# Substitutions in a minibinder against a Tenacibaculum soleae DUF3168 protein

The target is a DUF3168 domain-containing protein from Tenacibaculum soleae.

Target sequence: MFTEFSTQVNTDLRSVTNLTALLSKGVDGVRPLMAEAEDGDNLVVYRVKNNGLATKDYAQEWQLVVTCWATTYNTAVQIADAVIIGLLEYRKYRFVGGEPQFNEQGQIYTELIFNILK

Starting binder sequence: MSEEVKKARKMYLDMIKEIEKEIEKGDLEELLKKLEKLWDYLLEVYKKAIENGDDADDRMQILKMIQFIQKQMDEVEKKIEEKEKKKQ

In silico complex, binder last:
């Protein structure tokens, strides 16, 4: 299930044309787990996680975390908007939340959280 | 607030009243269908807000409405599933 969700997320994100058009490496700007030095300045990093006992009835909850990196705040917001629209259109992702954040070097990124429907 | 956002908010508030009325004893499958239609509409309003360059507060309000409708769809689906389990 973890591998299946990660493969599905990879395919879904790489298929969002409005997103990949904003990325430095196009479809290759959709990266699992962590960025690499060669990925360029505009990219998204995704990871899938299982929250285990997310509900009172002990149902498993699968989440997608998408981190949107860019050189400017405006570009980071554009990438985040494209991710939100593109994933919601698949009707198997529920948007949980997200907002701009800063890392220790003062770089701007947006972290988006979705619930994945089974 | 734009005309489209005002219309979306009115439809959203009307849906809240319908949820309160129907969630416990109404036709849950019909309620779910209405929720899904509103969800689709809110996503289109969000897309138009981005295209029109609407301010961030209006876009955030639309996303918050989408989030709430998503939570209601999940709750209604749960209640439908619970009713089906009781038949078994």
């Amino acid at each position: 299930m973890f591998t299946e969700f990660s493969t599905q997320v990879n395919t879904d994100l790489r298929s969002v044309t409005n997103l990949t058009a904003l990325l430095s490496k196009g479809v290759d700007g959709v990266r699992p787990l962590m960025a690499e030095a060669e990925d360029g300045d505009n990219l998204v990093v995704y990871r899938v996680k299982n929250n285990g006992l997310a509900t009172k009835d002990y149902a498993q909850e699968w989440q997608l975390v998408v981190t949107c990196w860019a050189t400017t705040y405006n570009t980071a917001v554009q990438i985040a908007d494209a991710v939100i629209i593109g994933l919601l259109e698949y009707r198997k992702y529920r948007f949980v939340g997200g907002e701009p954040q800063f890392n220790e070097q003062g770089q701007i990124y947006t972290e988006l959280i979705f619930n994945i429907l089974k | 607030m734009s005309e489209e956002v005002k219309k979306a908010r009115k439809m959203y508030l009307d849906m809240i009243k319908e949820i309160e009325k129907e969630i416990e004893k109404g036709d849950l499958e019909e309620l779910l269908k209405k929720l899904e239609k509103l969800w689709d509409y809110l996503l289109e309003v969000y897309k138009k807000a981005i295209e029109n360059g609407d301010d961030a507060d209006d876009r955030m309000q639309i996303l918050k409405m989408i989030q709430f409708i998503q939570k209601q769809m999940d709750e209604v689906e749960k209640k439908i599933e619970e009713k089906e389990k009781k038949k078994q």

The structures and effects on binding described here are computed rather than measured, so treat them as plausible estimates.

## Trial 1: Q67A+D74T

On the binder's third helix, Gln67 hydrogen-bonds to the backbone of target Val96, and Asp74 forms a salt bridge with target Arg94. The variant is a better predicted binder and becomes the baseline for further substitutions.

Ala67 only grazes target Arg94 and Phe95, and Thr74 has no steady partner. Binder Gln70 moves its backbone hydrogen bond from target Phe95 to Tyr93, while binder Lys71 settles against Arg94. Trimming these polar groups may let the helix sit more comfortably along the target strand.

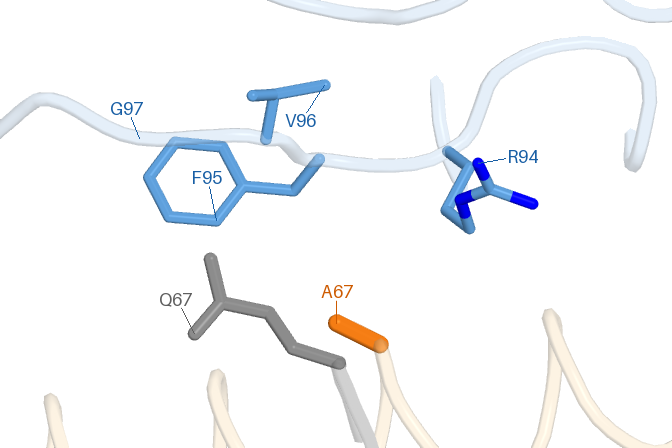
Q67A beside target Arg94, Phe95 and Val96, with the old side chain gray, the new one orange and target residues blue. Each close-up shows one of several predicted models, with close polar atoms joined by dashes; a bond that most other predictions lack is treated as absent in the text.

## Trial 2: W39E

Trp39, on the binder's second helix, rests against target Leu88 and Arg91. With glutamate there, the design is about level by the score, and the baseline stays.

Glu39 makes no lasting contact. Binder Gln70 returns to target Phe95, and binder Met73 and Thr74 replace Lys71 against target Arg94, perhaps offsetting the lost ring.

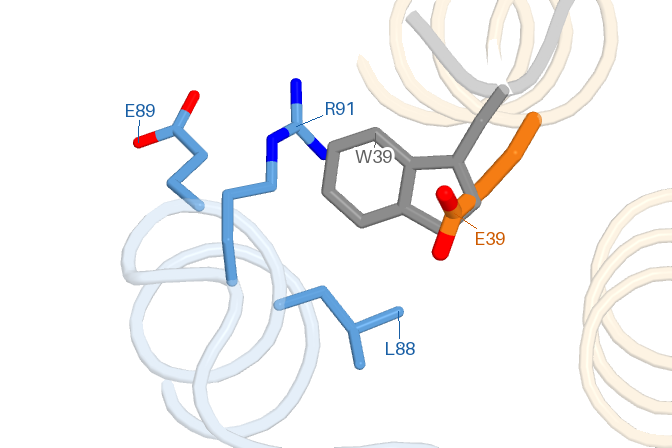
W39E with target Leu88, Glu89 and Arg91.

## Trial 3: L43A+K47V

Binder Leu43 lies against Leu88 and Glu89 on the target helix, while binder Lys47 touches target Ile85 and pairs with Glu89. This variant is far inferior by the score and is dropped.

The binder can no longer be placed with confidence. Shortening both side chains probably removes too much packing along with a charge pair, though their shares cannot be separated.

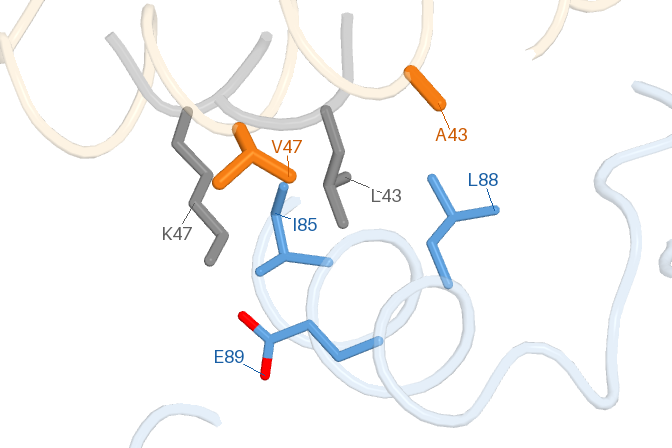
L43A+K47V facing target Ile85, Leu88 and Glu89.

## Trial 4: I50N+M60L

Ile50, on the binder's second helix, packs against target Asp81 and Ile85; Met60, on the third, just brushes target Gly98. The result is a poorer predicted binder and is not kept.

Asn50 retains both neighbours, Leu60 has no steady contact, and binder Arg59 gains a salt bridge to target Asp81. A polar amide may be poor cover for the nonpolar Ile85, although M60L could also contribute.

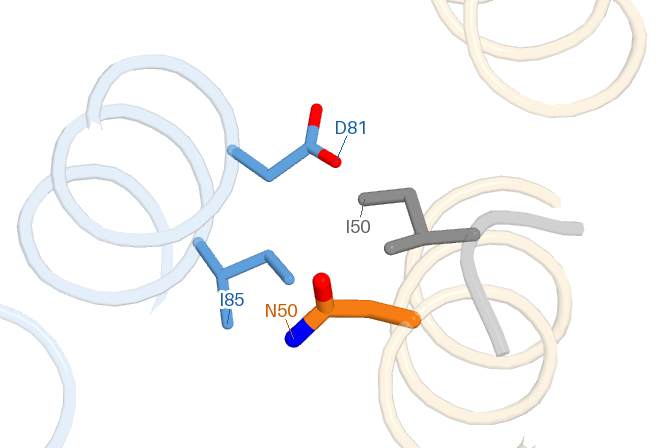
I50N next to target Asp81 and Ile85.

## Trial 5: D40N+I50L

Binder Asp40, on the second helix, pairs with Arg91 in a target loop, and binder Ile50 sits on target Asp81 and Ile85. Replacing both gives a far poorer predicted binder, so the baseline stands.

No reliable binding arrangement emerges. Asparagine removes a charge and leucine moves the side chain's branch point outward; either could be responsible.

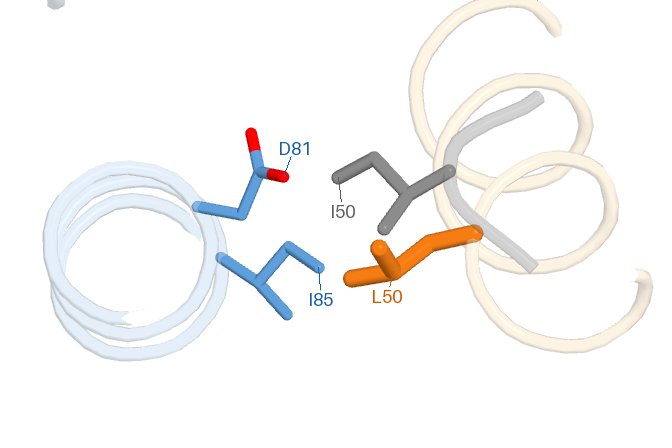
I50L with target Asp81 and Ile85.

## Trial 6: L43F+I50V

Binder Leu43 contacts target Leu88 and Glu89, while Ile50, two turns along, meets target Asp81 and Ile85. By the score this pair is superior, and it enters the baseline.

Phe43 reaches target Ile85 as well as Leu88 and Glu89, and Val50 keeps isoleucine's partners. The binder shifts: its Arg59 and Glu77 form salt bridges with target Asp81 and Arg94, respectively, its Gln70 switches from the Tyr93 backbone to that of Phe95, and its Lys71 leaves Arg94. A broader ring and a smaller branched residue may together fit the target helix better.

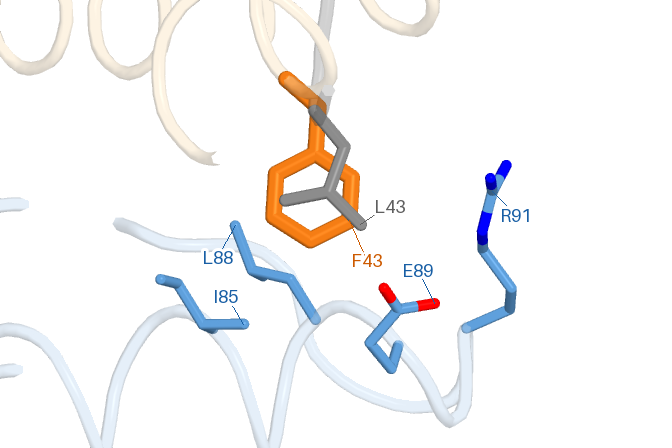
L43F among target Ile85, Leu88, Glu89 and Arg91.

## Trial 7: V50R

Binder Val50 is tucked against target Asp81 and Ile85. Arginine makes the design a far poorer predicted binder, and valine stays.

The binder's placement becomes uncertain. Although arginine could in principle pair with Asp81, the site probably lacks room for so long a side chain.

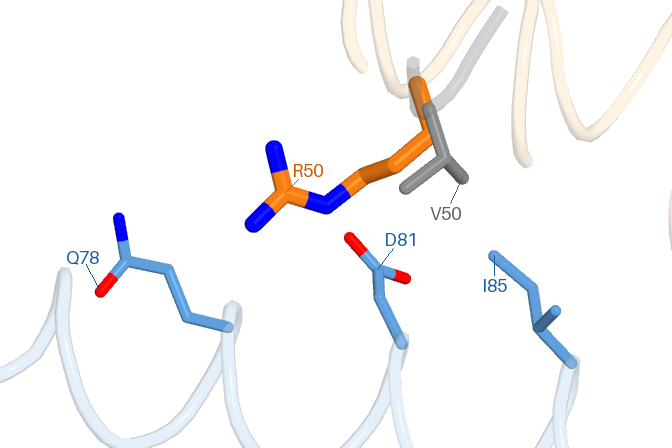
V50R near target Gln78, Asp81 and Ile85.

## Trial 8: L63M+E77Q

On the binder's third helix, Leu63 touches target Ile84 and Phe95, and Glu77 pairs with target Arg94. The variant is inferior by the score and is set aside.

Met63 keeps the same partners, but Gln77 loses hold of the target and binder Gln70 loses its hydrogen bond to Phe95. The missing charge is a likely cause, though methionine may share the blame.

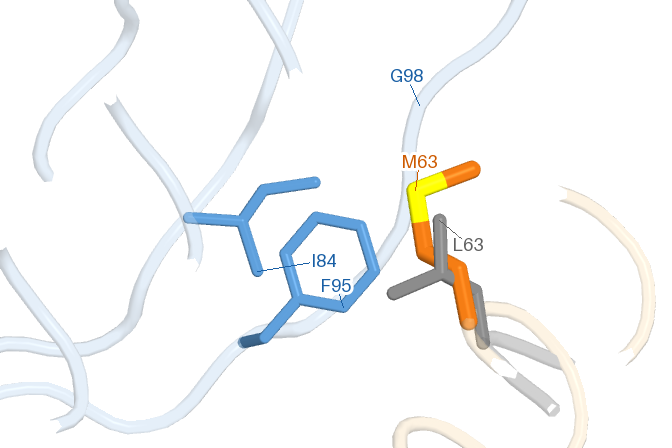
L63M beside target Ile84, Phe95 and Gly98.

## Trial 9: F43Y+K47R

Binder Phe43 covers target Ile85, Leu88 and Glu89, while binder Lys47 lies along Ile85 and pairs with Glu89. Together the substitutions yield a far poorer predicted binder, and neither is kept.

Tyr43 retains only Leu88, and Arg47 only the salt bridge. Binder Asp40 and Gln70 also lose their bonds to target Arg91 and Phe95. The bulkier polar tips may prevent close packing over Ile85.

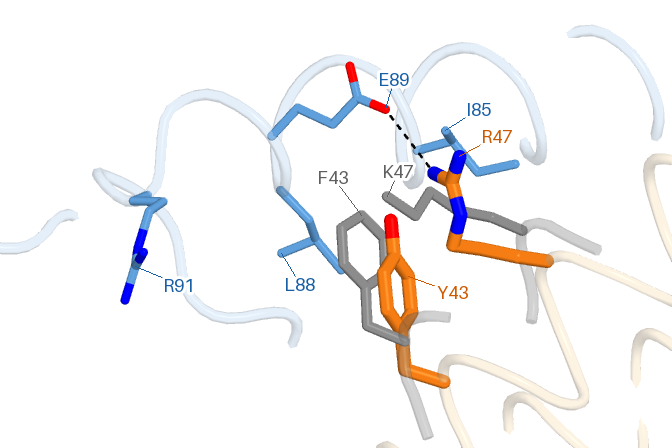
F43Y+K47R with target Ile85, Leu88, Glu89 and Arg91.

## Trial 10: Y46W

Tyr46, on the binder's second helix, hydrogen-bonds to target Asp81 and leans on target Ile84 and Ile85. Tryptophan is far inferior by the score, leaving the baseline unchanged.

There is no dependable model of this complex. The larger indole presumably cannot reproduce tyrosine's combination of ring packing and a well-placed hydroxyl.

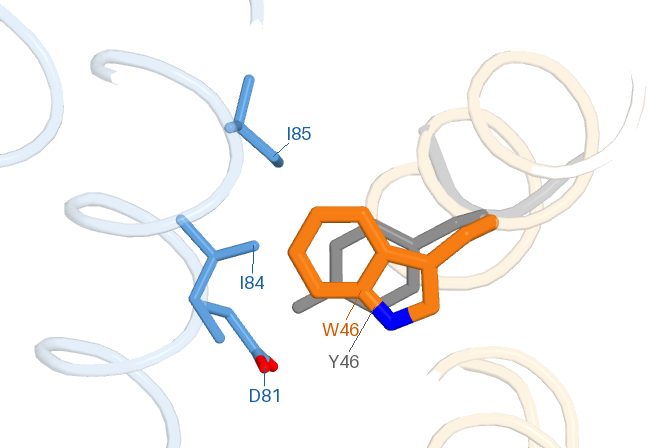
Y46W facing target Asp81, Ile84 and Ile85.

## Trial 11: E77H

Binder Glu77 forms a salt bridge with Arg94 on the target strand. The histidine variant is a poorer predicted binder and is discarded.

His77 finds no steady partner. Shorter and mostly neutral, it probably cannot replace a carboxylate opposite arginine.

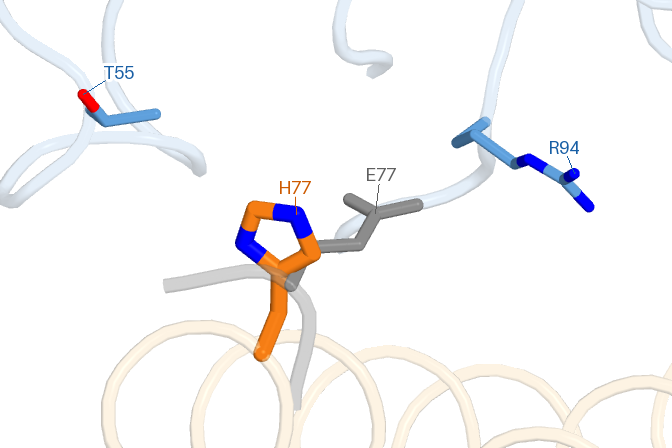
E77H near target Thr55 and Arg94.

## Trial 12: D40E

Binder Asp40 pairs with target Arg91. Lengthening it by one methylene produces a better predicted binder, which becomes the baseline.

Glu40 has no persistent target contact, while binder Met73 now packs against target Arg94. The Arg91 salt bridge therefore seems dispensable, but the contacts do not clearly explain the gain.

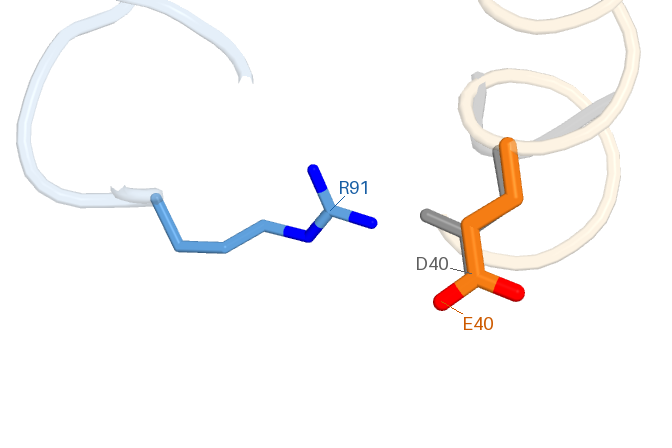
D40E beside target Arg91.

## Trial 13: E77S

Binder Glu77 still pairs with target Arg94 in the new baseline. By the score, serine is far inferior, so glutamate remains.

Ser77 makes no stable contact, and binder Met73 comes off Arg94, although binder Phe43 picks up target Arg91. As with histidine, losing the charge pair is the likely cost.

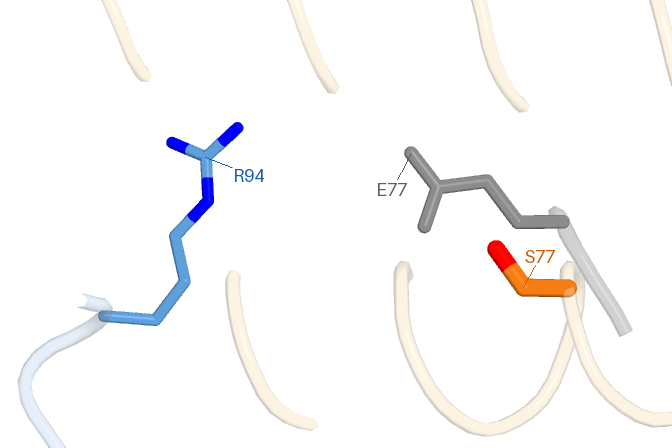
E77S with target Arg94.

## Trial 14: Y46I+E77F

Binder Tyr46 engages target Asp81, Ile84 and Ile85, and binder Glu77 holds target Arg94. This combination is a far poorer predicted binder and goes no further.

Its position on the target is unresolved. Neither nonpolar replacement can supply the original hydrogen bond or salt bridge, so both helices plausibly lose an anchor.

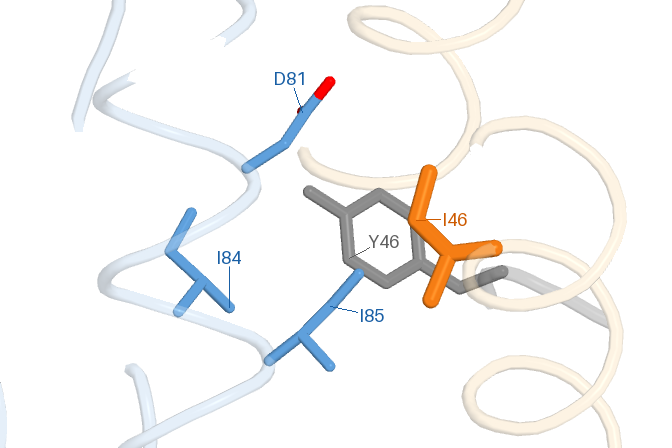
Y46I next to target Asp81, Ile84 and Ile85.

## Trial 15: K78R

Lys78, on the binder's third helix, makes glancing contact with target Glu61. Arginine gives a comparable predicted binder and is not adopted.

Arg78 rests against target Tyr58, a contact that apparently adds little.

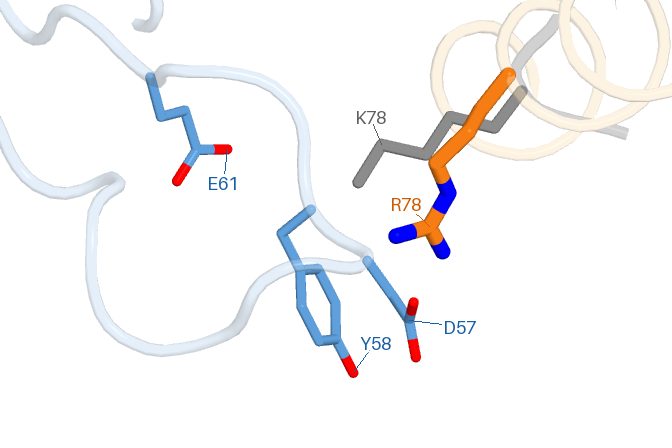
K78R near target Asp57, Tyr58 and Glu61.

## Trial 16: E30K

Glu30, on the binder's second helix, has no regular contact with the target. Reversing its charge leaves the score essentially unchanged, and the baseline holds.

Lys30 has no target partner either, probably because it lies outside the interface.

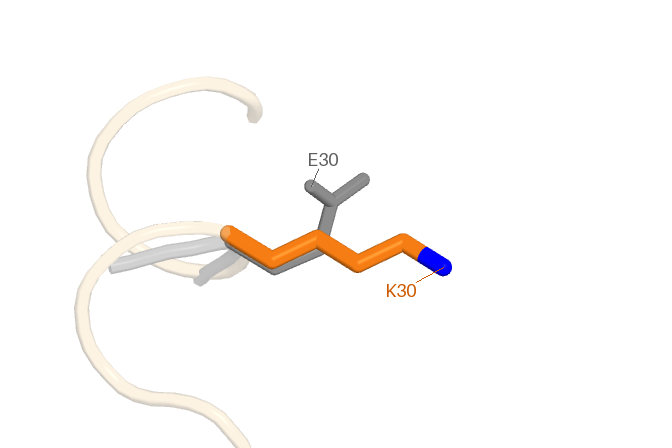
E30K, with no target residue close enough to draw.

## Trial 17: I66W

Ile66, on the binder's third helix, only skims target Leu88. The tryptophan variant is far inferior by the score and is rejected.

No convincing placement is found. The large ring may crowd the interface or disturb packing between the binder's own helices.

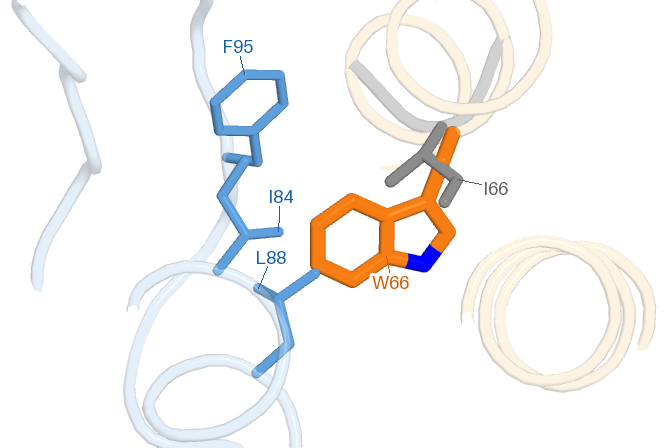
I66W laid onto the baseline's pose, with target Ile84, Leu88 and Phe95.

## The final design: D40E+L43F+I50V+Q67A+D74T

The best design is the baseline from trial 12, a far better predicted binder than the start, with a confidently modelled interface.

Final binder sequence: MSEEVKKARKMYLDMIKEIEKEIEKGDLEELLKKLEKLWEYLFEVYKKAVENGDDADDRMQILKMIAFIQKQMTEVEKKIEEKEKKKQ

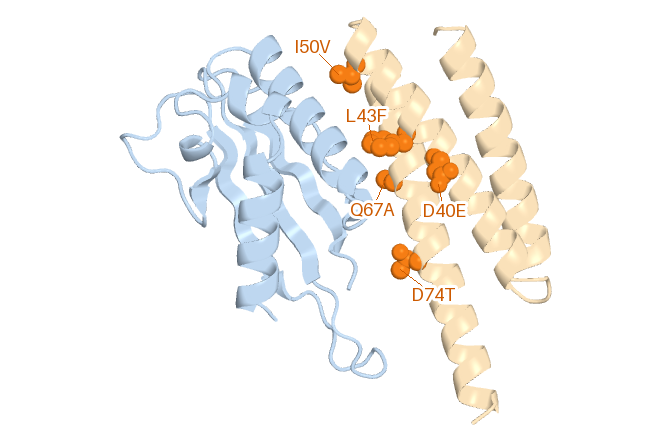
The final complex, with the target pale blue, the binder pale orange and side chains that differ from the start as orange spheres.

## What this target wants from a binder

Along the target helix, the predictions favor closely fitted packing from the binder's second helix. Phe43 spreads a nonpolar ring over target Ile85, Leu88 and Glu89, and Tyr46 covers target Ile84 and Ile85 while hydrogen-bonding to Asp81. Binder Lys47 supplies a positive charge for target Glu89, and compact Val50 fits against target Asp81 and Ile85. Phe43 and Val50 arrive together, so neither earns sole credit.

On the third helix, the favored design places nonpolar Leu63 and small Ala67 against target Phe95, with Gln70 bonding to that residue's backbone. Binder Gln70, Met73, Thr74 and Glu77 surround target Arg94, and the acid at 77 has the clearest support. Binder Arg59 and Lys85 add salt bridges to target Asp81 and Asp57, respectively, though neither is tested directly.

Contacts from binder positions 39 and 40 appear negotiable, and positions 30 and 78 tolerate the substitutions tried. The predictions argue against tryptophan at 46 or 66, arginine at 50 and removing the charge at 77. They also disfavor shortening 43 and 47 together, or giving both bulkier polar tips.